Single-residue swaps in a minibinder against a GCN5-related N-acetyltransferase

The target is a GCN5-related N-acetyltransferase from Arcanobacterium.

Target sequence: MSQDIRFYLRPAARVDAVALHGLRTALFAEITPDDVRDTAADLDELIAILTDPGSTSIWVADVDDELAGYARADALGAGHERMIALNEIGVRADLRRHGLGTKLMYAAIGDMPAYAQGTRTDAETAGKEAEREFFVAHGFTLTEQAGRYIR

Starting binder sequence: MTEEQILIIVDANFKAQNAERSSPEEVDEARELLREAVRIFTEEGVEFDPDLFRRLTSKLDRREAELDR

The two are predicted to dock like this:
């Protein structure tokens, strides 16, 4: 069908650093347009993760050789006490509602127990409700801590 | 590890990751939580990922410098 999107999920690689930084910066600016960010420090951090990920996992969605979305998770703890923090997840605005967020989440954390944090914003708005609905649809429950989800 | 200890570790991670939007009090809280998270991992015989620790600490340091301007 001409409306279907072909995309490929893969681990992020060092060669993705600049493109991923641009995508991440654009998505963050969409959510918090008034925030000042040190974009050079953000890129340096990303390069460090892509070079030696340690406990960090970054997955990207690739559409026509462009990055459409990403998810970043960090493993906290070890063995049977391991827990996963879903630290970042985002999909390019023009490619939303095609299931990329769901697939990126599964790639990054699978069916593992996990925690997530909602985007901190000054607005207590419909955007927060949509974010809550997304996490709840994926098995998360909002906790008593502001914007904190658990699965 | 206890549920309370797990929540400390998780809270340390998310508060430090969100440092750019933190008040001075929230920065101080995040630093204390990180110290406690390292202590908990040490008790379990597991090293807190040193690269993650450096990244989280750097985020807090940058925010603190911004707040001092």
């Amino acid at each position: 069908m001409s409306q279907d999107i072909r995309f490929y999920l893969r681990p992020a690689a060092r060669v993705d650093a600049v493109a991923l930084h641009g995508l991440r910066t654009a998505l963050f600016a969409e959510i918090t347009p008034d925030d000042v960010r040190d974009t050079a420090a953000d890129l340096d951090e990303l390069i460090a993760i892509l070079t030696d990920p340690g406990s960090t996992s970054i997955w990207v969605a690739d559409v026509d050789d462009e990055l459409a979305g990403y998810a970043r998770a960090d493993a906290l703890g070890a063995g049977h006490e391991r827990m996963i923090a879903l630290n970042e997840i985002g999909v390019r605005a023009d490619l939303r509602r095609h299931g990329l967020g769901t697939k990126l989440m599964y790639a990054a954390i699978g069916d593992m127990p996990a925690y997530a944090q909602g985007t901190r914003t000054d607005a207590e708005t419909a955007g927060k409700e949509a974010e809550r609905e997304f996490f709840v649809a994926h098995g998360f429950t909002l906790t008593e801590q502001a914007g904190r989800y658990i699965r | 590890m206890t549920e309370e200890q797990i929540l400390i570790i998780v809270d340390a991670n998310f508060k430090a990751q969100n440092a750019e939007r933190s008040s001075p009090e929230e920065v101080d809280e995040a630093r204390e939580l990180l110290r406690e998270a390292v202590r908990i991992f040490t008790e379990e015989g597991v090293e807190f990922d040193p690269d993650l620790f450096r990244r989280l600490t750097s985020k807090l340091d940058r925010r603190e410098a911004e707040l001092d301007r």

Every structure and outcome below is a computed prediction, with no experimental measurement behind it.

1. Due to the swap of binder glutamate 20 to aspartate, the predicted interaction is neither reinforced nor undermined. The swap shortens a loop side chain while keeping its negative charge. Neither the starting design nor the mutant can be placed on the target with confidence, so there are no reliable contacts to compare. The starting design remains the running best.

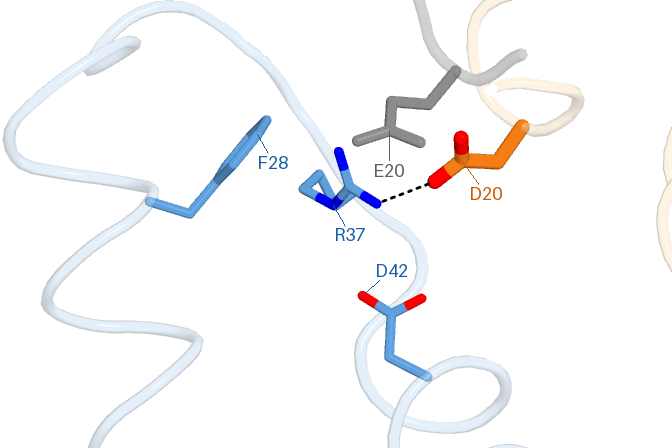
Binder glutamate 20 to aspartate is shown with target Phe28, Arg37 and Asp42, the old side chain in gray, the new one in orange and the target's residues in blue. These views use one predicted model apiece and draw its polar contacts as dashes; only those that persist from model to model count as bonds in the text.

2. Note: methionine 1 to histidine is expected to leave the complex with the target essentially unchanged. A polar ring replaces a flexible, hydrophobic side chain at the binder's N-terminus. The binder's position on the target stays uncertain with either residue, and Met1 is retained.

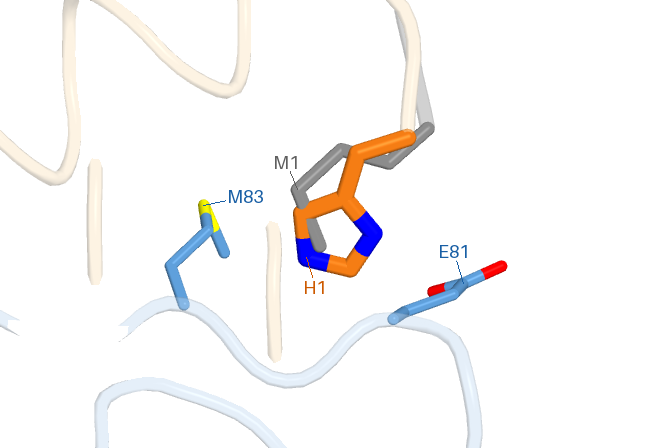
Binder methionine 1 to histidine is shown with target Glu81 and Met83.

3. Here glutamine 17 to arginine lowers predicted binding. The swap puts a longer, positively charged side chain in place of a neutral amide in the binder's first helix. Neither version docks in a dependable way, so the contacts cannot explain the decline. Gln17 stays.

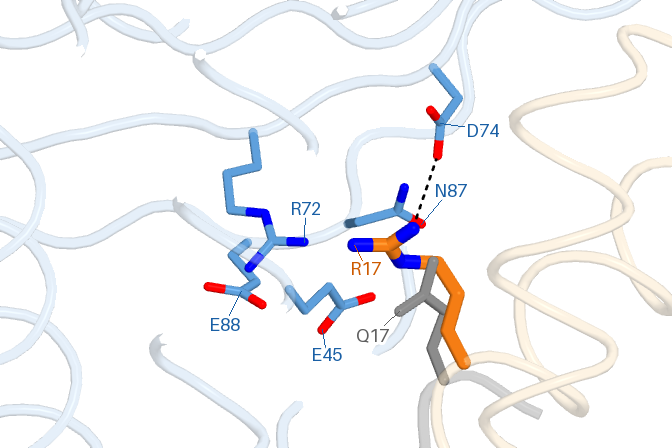
Binder glutamine 17 to arginine is shown with target Glu45, Arg72, Asp74, Asn87 and Glu88.

4. My guess is that valine 46 to isoleucine leaves binding about the same. This conservative swap adds one carbon to a branched, hydrophobic residue in the loop after the binder's second helix. The modelled placement remains unresolved, and the running best keeps Val46.

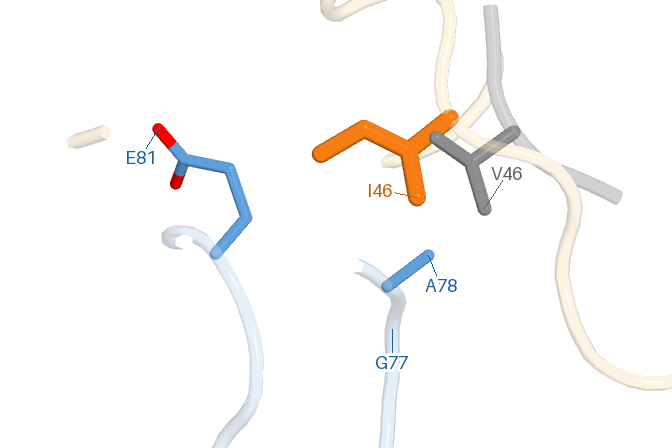
Binder valine 46 to isoleucine is shown with target Gly77, Ala78 and Glu81.

5. The predicted affinity conferred by arginine 21 to tryptophan roughly equals that of the running best. A large aromatic ring replaces a positive charge in the loop after the binder's first helix. With no trustworthy binding mode before or after, the result says little about what this position needs. The swap is not adopted.

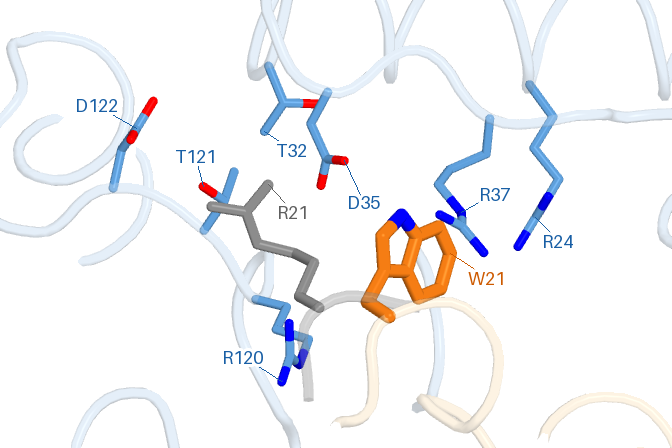
Binder arginine 21 to tryptophan is shown with target Arg24, Thr32, Asp35, Arg37, Arg120, Thr121 and Asp122.

6. Due to the swap of glutamate 47 to proline, the predicted interaction is reinforced. The binder, whose placement is uncertain with Glu47, now takes up a defined position in which the backbone of Pro47 hydrogen bonds to the backbone of Ala78 in a target loop. Proline restricts backbone rotation, so it may hold the binder's own loop in a shape suited to this pairing. Removing the negative charge could also contribute. This mutant becomes the running best.

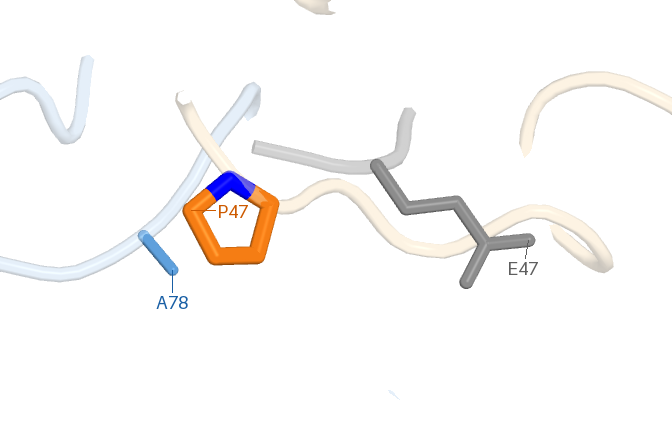
Binder glutamate 47 to proline is shown with target Ala78, with the earlier binder superimposed on the mutant's pose.

7. Note: valine 10 to alanine is expected to weaken the complex with the target greatly. In the running best, Val10 extends from the first helix to rest against Tyr115 and Arg148, both on target strands. With alanine, the binder can no longer be placed reliably. The missing methyl groups probably leave a gap against the tyrosine ring and the nonpolar stem of the arginine, removing packing on which the arrangement depends. Val10 is kept.

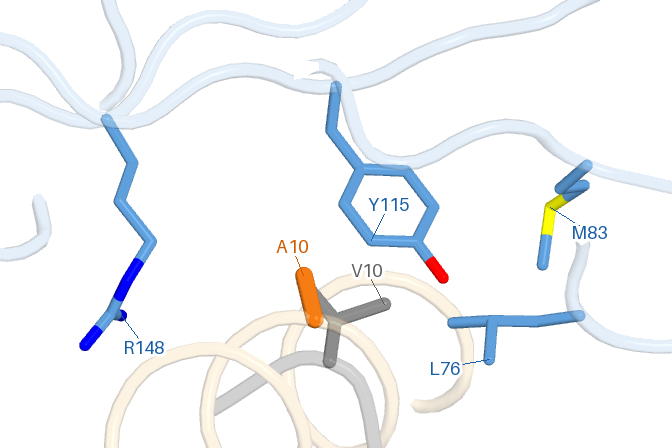
Binder valine 10 to alanine is shown with target Leu76, Met83, Tyr115 and Arg148.

8. Here asparagine 13 to tyrosine raises predicted binding by a large margin. Asn13, in the first helix, touches target Leu76 and hydrogen bonds to target Asn87. Tyr13 preserves both interactions, adds a hydrogen bond to target Asp74, and lies against that residue and target Ala85. Tyrosine appears to suit this mixed patch of strand surface because its ring covers nonpolar atoms while its hydroxyl can reach polar partners. The gain comes despite lost contacts between binder Met1 and target Met83, binder Val10 and target Arg148, and binder Phe14 and target Asn87. Tyr13 joins Pro47 in the running best.

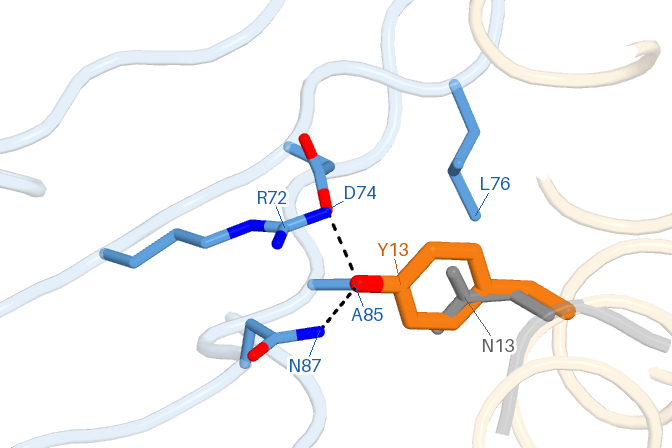
Binder asparagine 13 to tyrosine is shown with target Arg72, Asp74, Leu76, Ala85 and Asn87.

9. My guess is that isoleucine 6 to lysine strengthens binding. Ile6, early in the first helix, leans on target Met83. Lys6 maintains that contact and adds a salt bridge to Glu81 in a target loop, while the backbone of binder Met1 gains a hydrogen bond to the same glutamate. The likely advantage is that lysine offers both a hydrocarbon stem for the methionine and a charged tip for the acid nearby. Lys6 is carried forward with Tyr13 and Pro47.

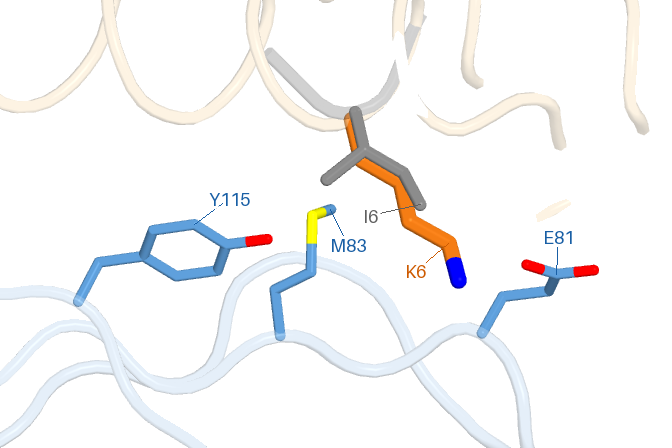
Binder isoleucine 6 to lysine is shown with target Glu81, Met83 and Tyr115.

10. The predicted affinity conferred by phenylalanine 41 to glutamine trails far behind that of the running best. Phe41, in the second helix, nestles against target Leu76, Gly77 and Met83, whereas Gln41 only grazes Gly77. The backbone hydrogen bond from binder Pro47 to target Ala78 disappears, as does the contact of binder Leu52 with target Asp74. Binder Gln17 newly touches target Asn87, and binder Lys15 comes near the similarly charged target Arg148. A polar amide seems unable to replace the ring on this hydrophobic patch, and the surrounding interface shifts. Phe41 stays.

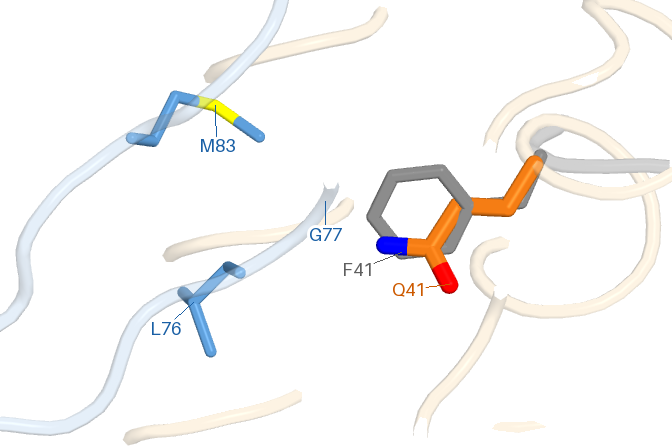
Binder phenylalanine 41 to glutamine is shown with target Leu76, Gly77 and Met83.

11. Due to the swap of glutamate 4 to lysine, the predicted interaction shows no appreciable change. Neither side chain makes a persistent contact with the target from this site near the start of the first helix. The charge reversal presumably matters little because the residue lies outside the interface. The running best retains Glu4.

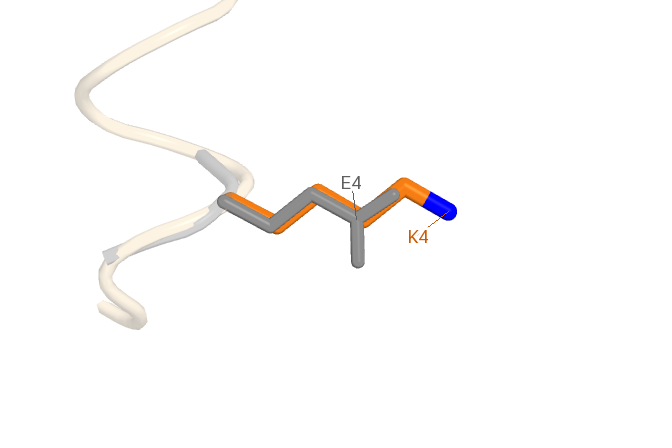
Binder glutamate 4 to lysine is shown, with no target residue near enough to be drawn.

12. Note: asparagine 18 to aspartate is expected to leave the complex with the target about as stable as before. Asn18, at the far end of the first helix, has no lasting target partner, while Asp18 forms a salt bridge with Arg120 in a target loop. That arginine already pairs with binder Glu26 in the running best, so another acid may add little, particularly once the cost of shedding water is paid. The swap is not carried forward.

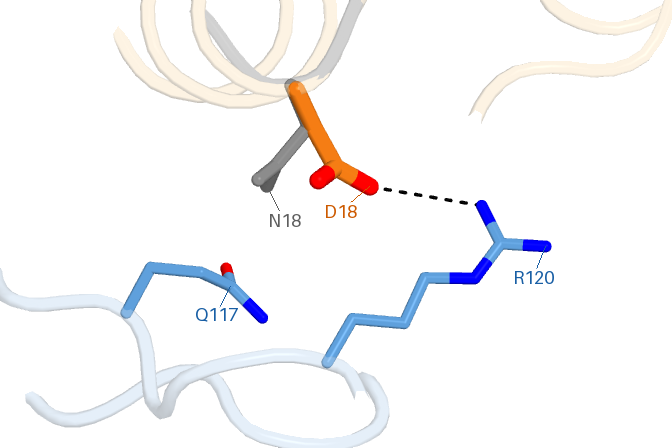
Binder asparagine 18 to aspartate is shown with target Gln117 and Arg120.

13. Here arginine 55 to phenylalanine lowers predicted binding. Arg55, in the third helix, lies along Glu45 and Ile49 of a target helix, forming a salt bridge with Glu45 and a hydrogen bond with target Thr56. Phe55 still touches Glu45 and Ile49, adds target Ala48, and removes a positive charge from the vicinity of target Arg72, but it cannot make either polar interaction. Binder Arg62 picks up a salt bridge to Glu45, apparently without making up the loss. The site seems to need charge or hydrogen bonding as well as bulk, and Arg55 is kept.

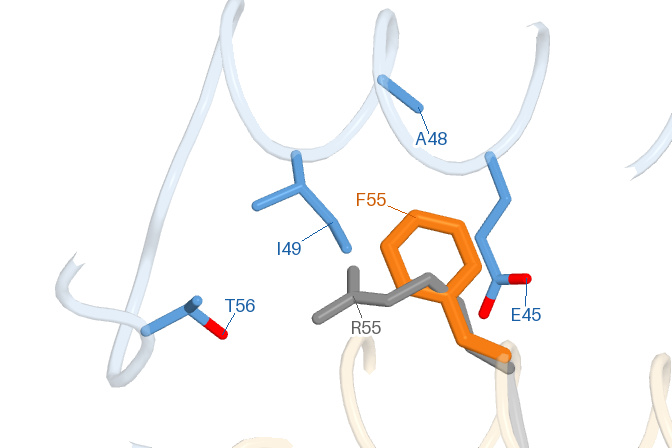
Binder arginine 55 to phenylalanine is shown with target Glu45, Ala48, Ile49 and Thr56.

14. My guess is that phenylalanine 14 to tyrosine leaves binding much as it is. Either ring reaches from the first helix to sit against target Ala85, Tyr115, Ala116, Gln117 and Arg148. Tyr14 adds hydrogen bonds to the target backbone at Leu86, Tyr115 and Ala116, while binder Arg55 loses its hydrogen bond to target Thr56. The shared ring probably does most of the work, with the new bonds offset by that loss or by the cost of burying a hydroxyl. Phe14 remains in the running best.

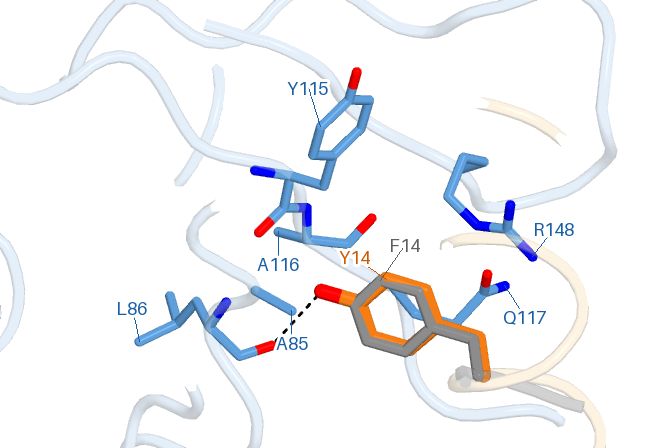
Binder phenylalanine 14 to tyrosine is shown with target Ala85, Leu86, Tyr115, Ala116, Gln117 and Arg148.

15. The predicted affinity conferred by lysine 6 to arginine is level with that of the running best. Arg6 reproduces both the salt bridge to target Glu81 and the contact with target Met83. Together with the earlier result for isoleucine, this suggests that the position benefits from a long side chain ending in a positive charge, with little preference between these two. Lys6 is retained.

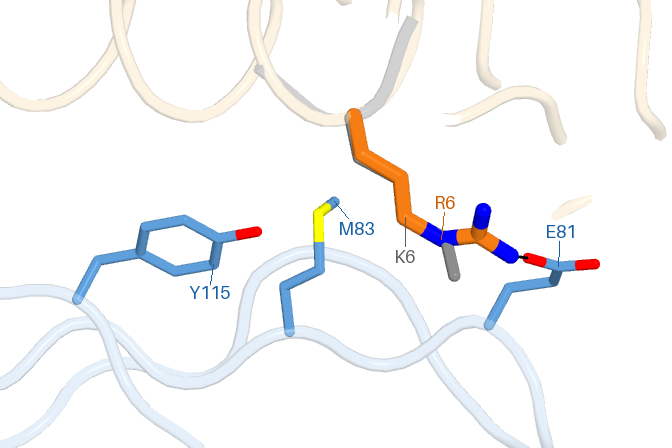
Binder lysine 6 to arginine is shown with target Glu81, Met83 and Tyr115.

16. Due to the swap of aspartate 51 to glycine, the predicted interaction is neither helped nor harmed to any clear degree. Asp51, in the third helix, sits near the negative charge of target Asp52, and Gly51 has no consistent target contact. That potential repulsion is removed, but another appears between binder Glu66 and target Asp38. Glycine also tends to destabilize helices, so small effects may cancel. Asp51 stays.

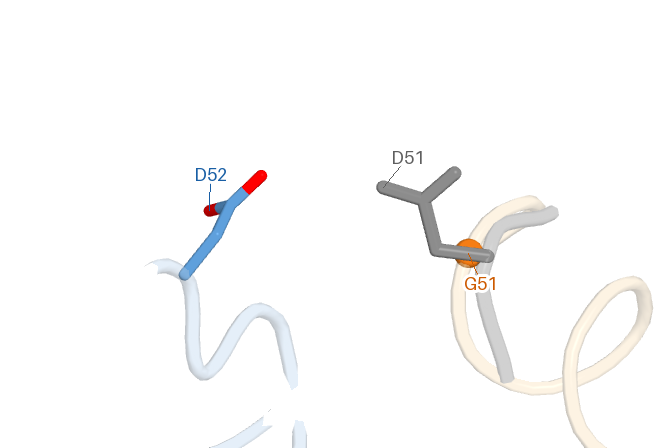
Binder aspartate 51 to glycine is shown with target Asp52.

17. Note: arginine 21 to lysine is expected to leave the complex with the target largely unaltered. In the running best, this loop arginine forms a salt bridge with target Asp35, rests on target Arg120 and hydrogen bonds to its backbone, but also approaches the positive charge of target Arg37. Lys21 only brushes target Thr32, Asp35 and Arg120. The attractions and the repulsion of Arg21 may nearly balance, so that giving them up together costs little. The swap is not adopted.

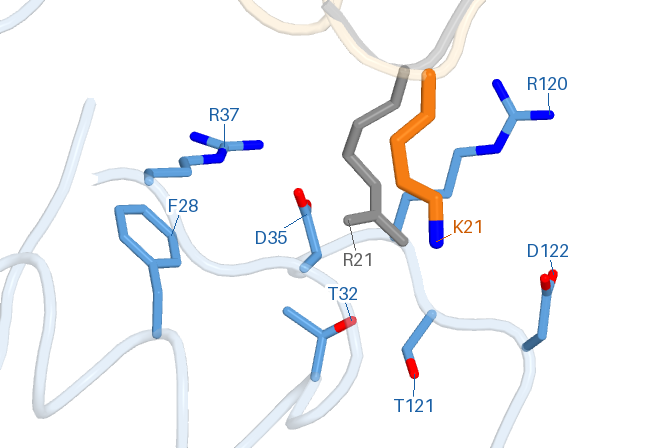
Binder arginine 21 to lysine is shown with target Phe28, Thr32, Asp35, Arg37, Arg120, Thr121 and Asp122.

The best design overall is the mutant from paragraph 9, which combines glutamate 47 to proline, asparagine 13 to tyrosine and isoleucine 6 to lysine. It is predicted to bind far better than the starting design, and its interface is modelled with confidence.

Final binder sequence: MTEEQKLIIVDAYFKAQNAERSSPEEVDEARELLREAVRIFTEEGVPFDPDLFRRLTSKLDRREAELDR

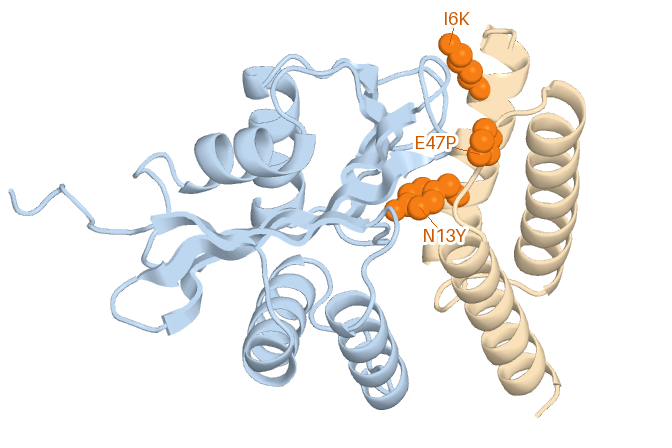
The whole final complex is shown with the target in pale blue, the binder in pale orange and the side chains that differ from the start as orange spheres.

Against this target, the predictions favor a binder that covers the strand surface around Leu76, Met83, Ala85 and Tyr115 with nonpolar and aromatic side chains. Binder Val10 supplies hydrophobic bulk against target Tyr115, and binder Phe41 lays a ring over target Leu76, Gly77 and Met83. Binder position 13 does much better with tyrosine than asparagine, combining packing with hydrogen bonds to target Asp74 and Asn87. Position 14 accepts phenylalanine or tyrosine.

Around this core, the predictions favor proline at binder position 47, where the backbone pairs with target Ala78, and long, positively charged side chains facing the target's acids. Lysine or arginine serves at position 6, opposite target Glu81 and Met83, and arginine serves at position 55, opposite target Glu45 and Thr56.

The swaps to avoid, by these predictions, are above all shrinking binder Val10 to alanine and replacing binder Phe41 with polar glutamine, followed by trading binder Arg55 for phenylalanine. Arginine at position 17 is also disfavored, though only on evidence from a binder without a reliable placement. Extra polar contacts from binder positions 14 and 18, and the swaps tried at positions 4, 21 and 51, bring no clear gain in predicted binding.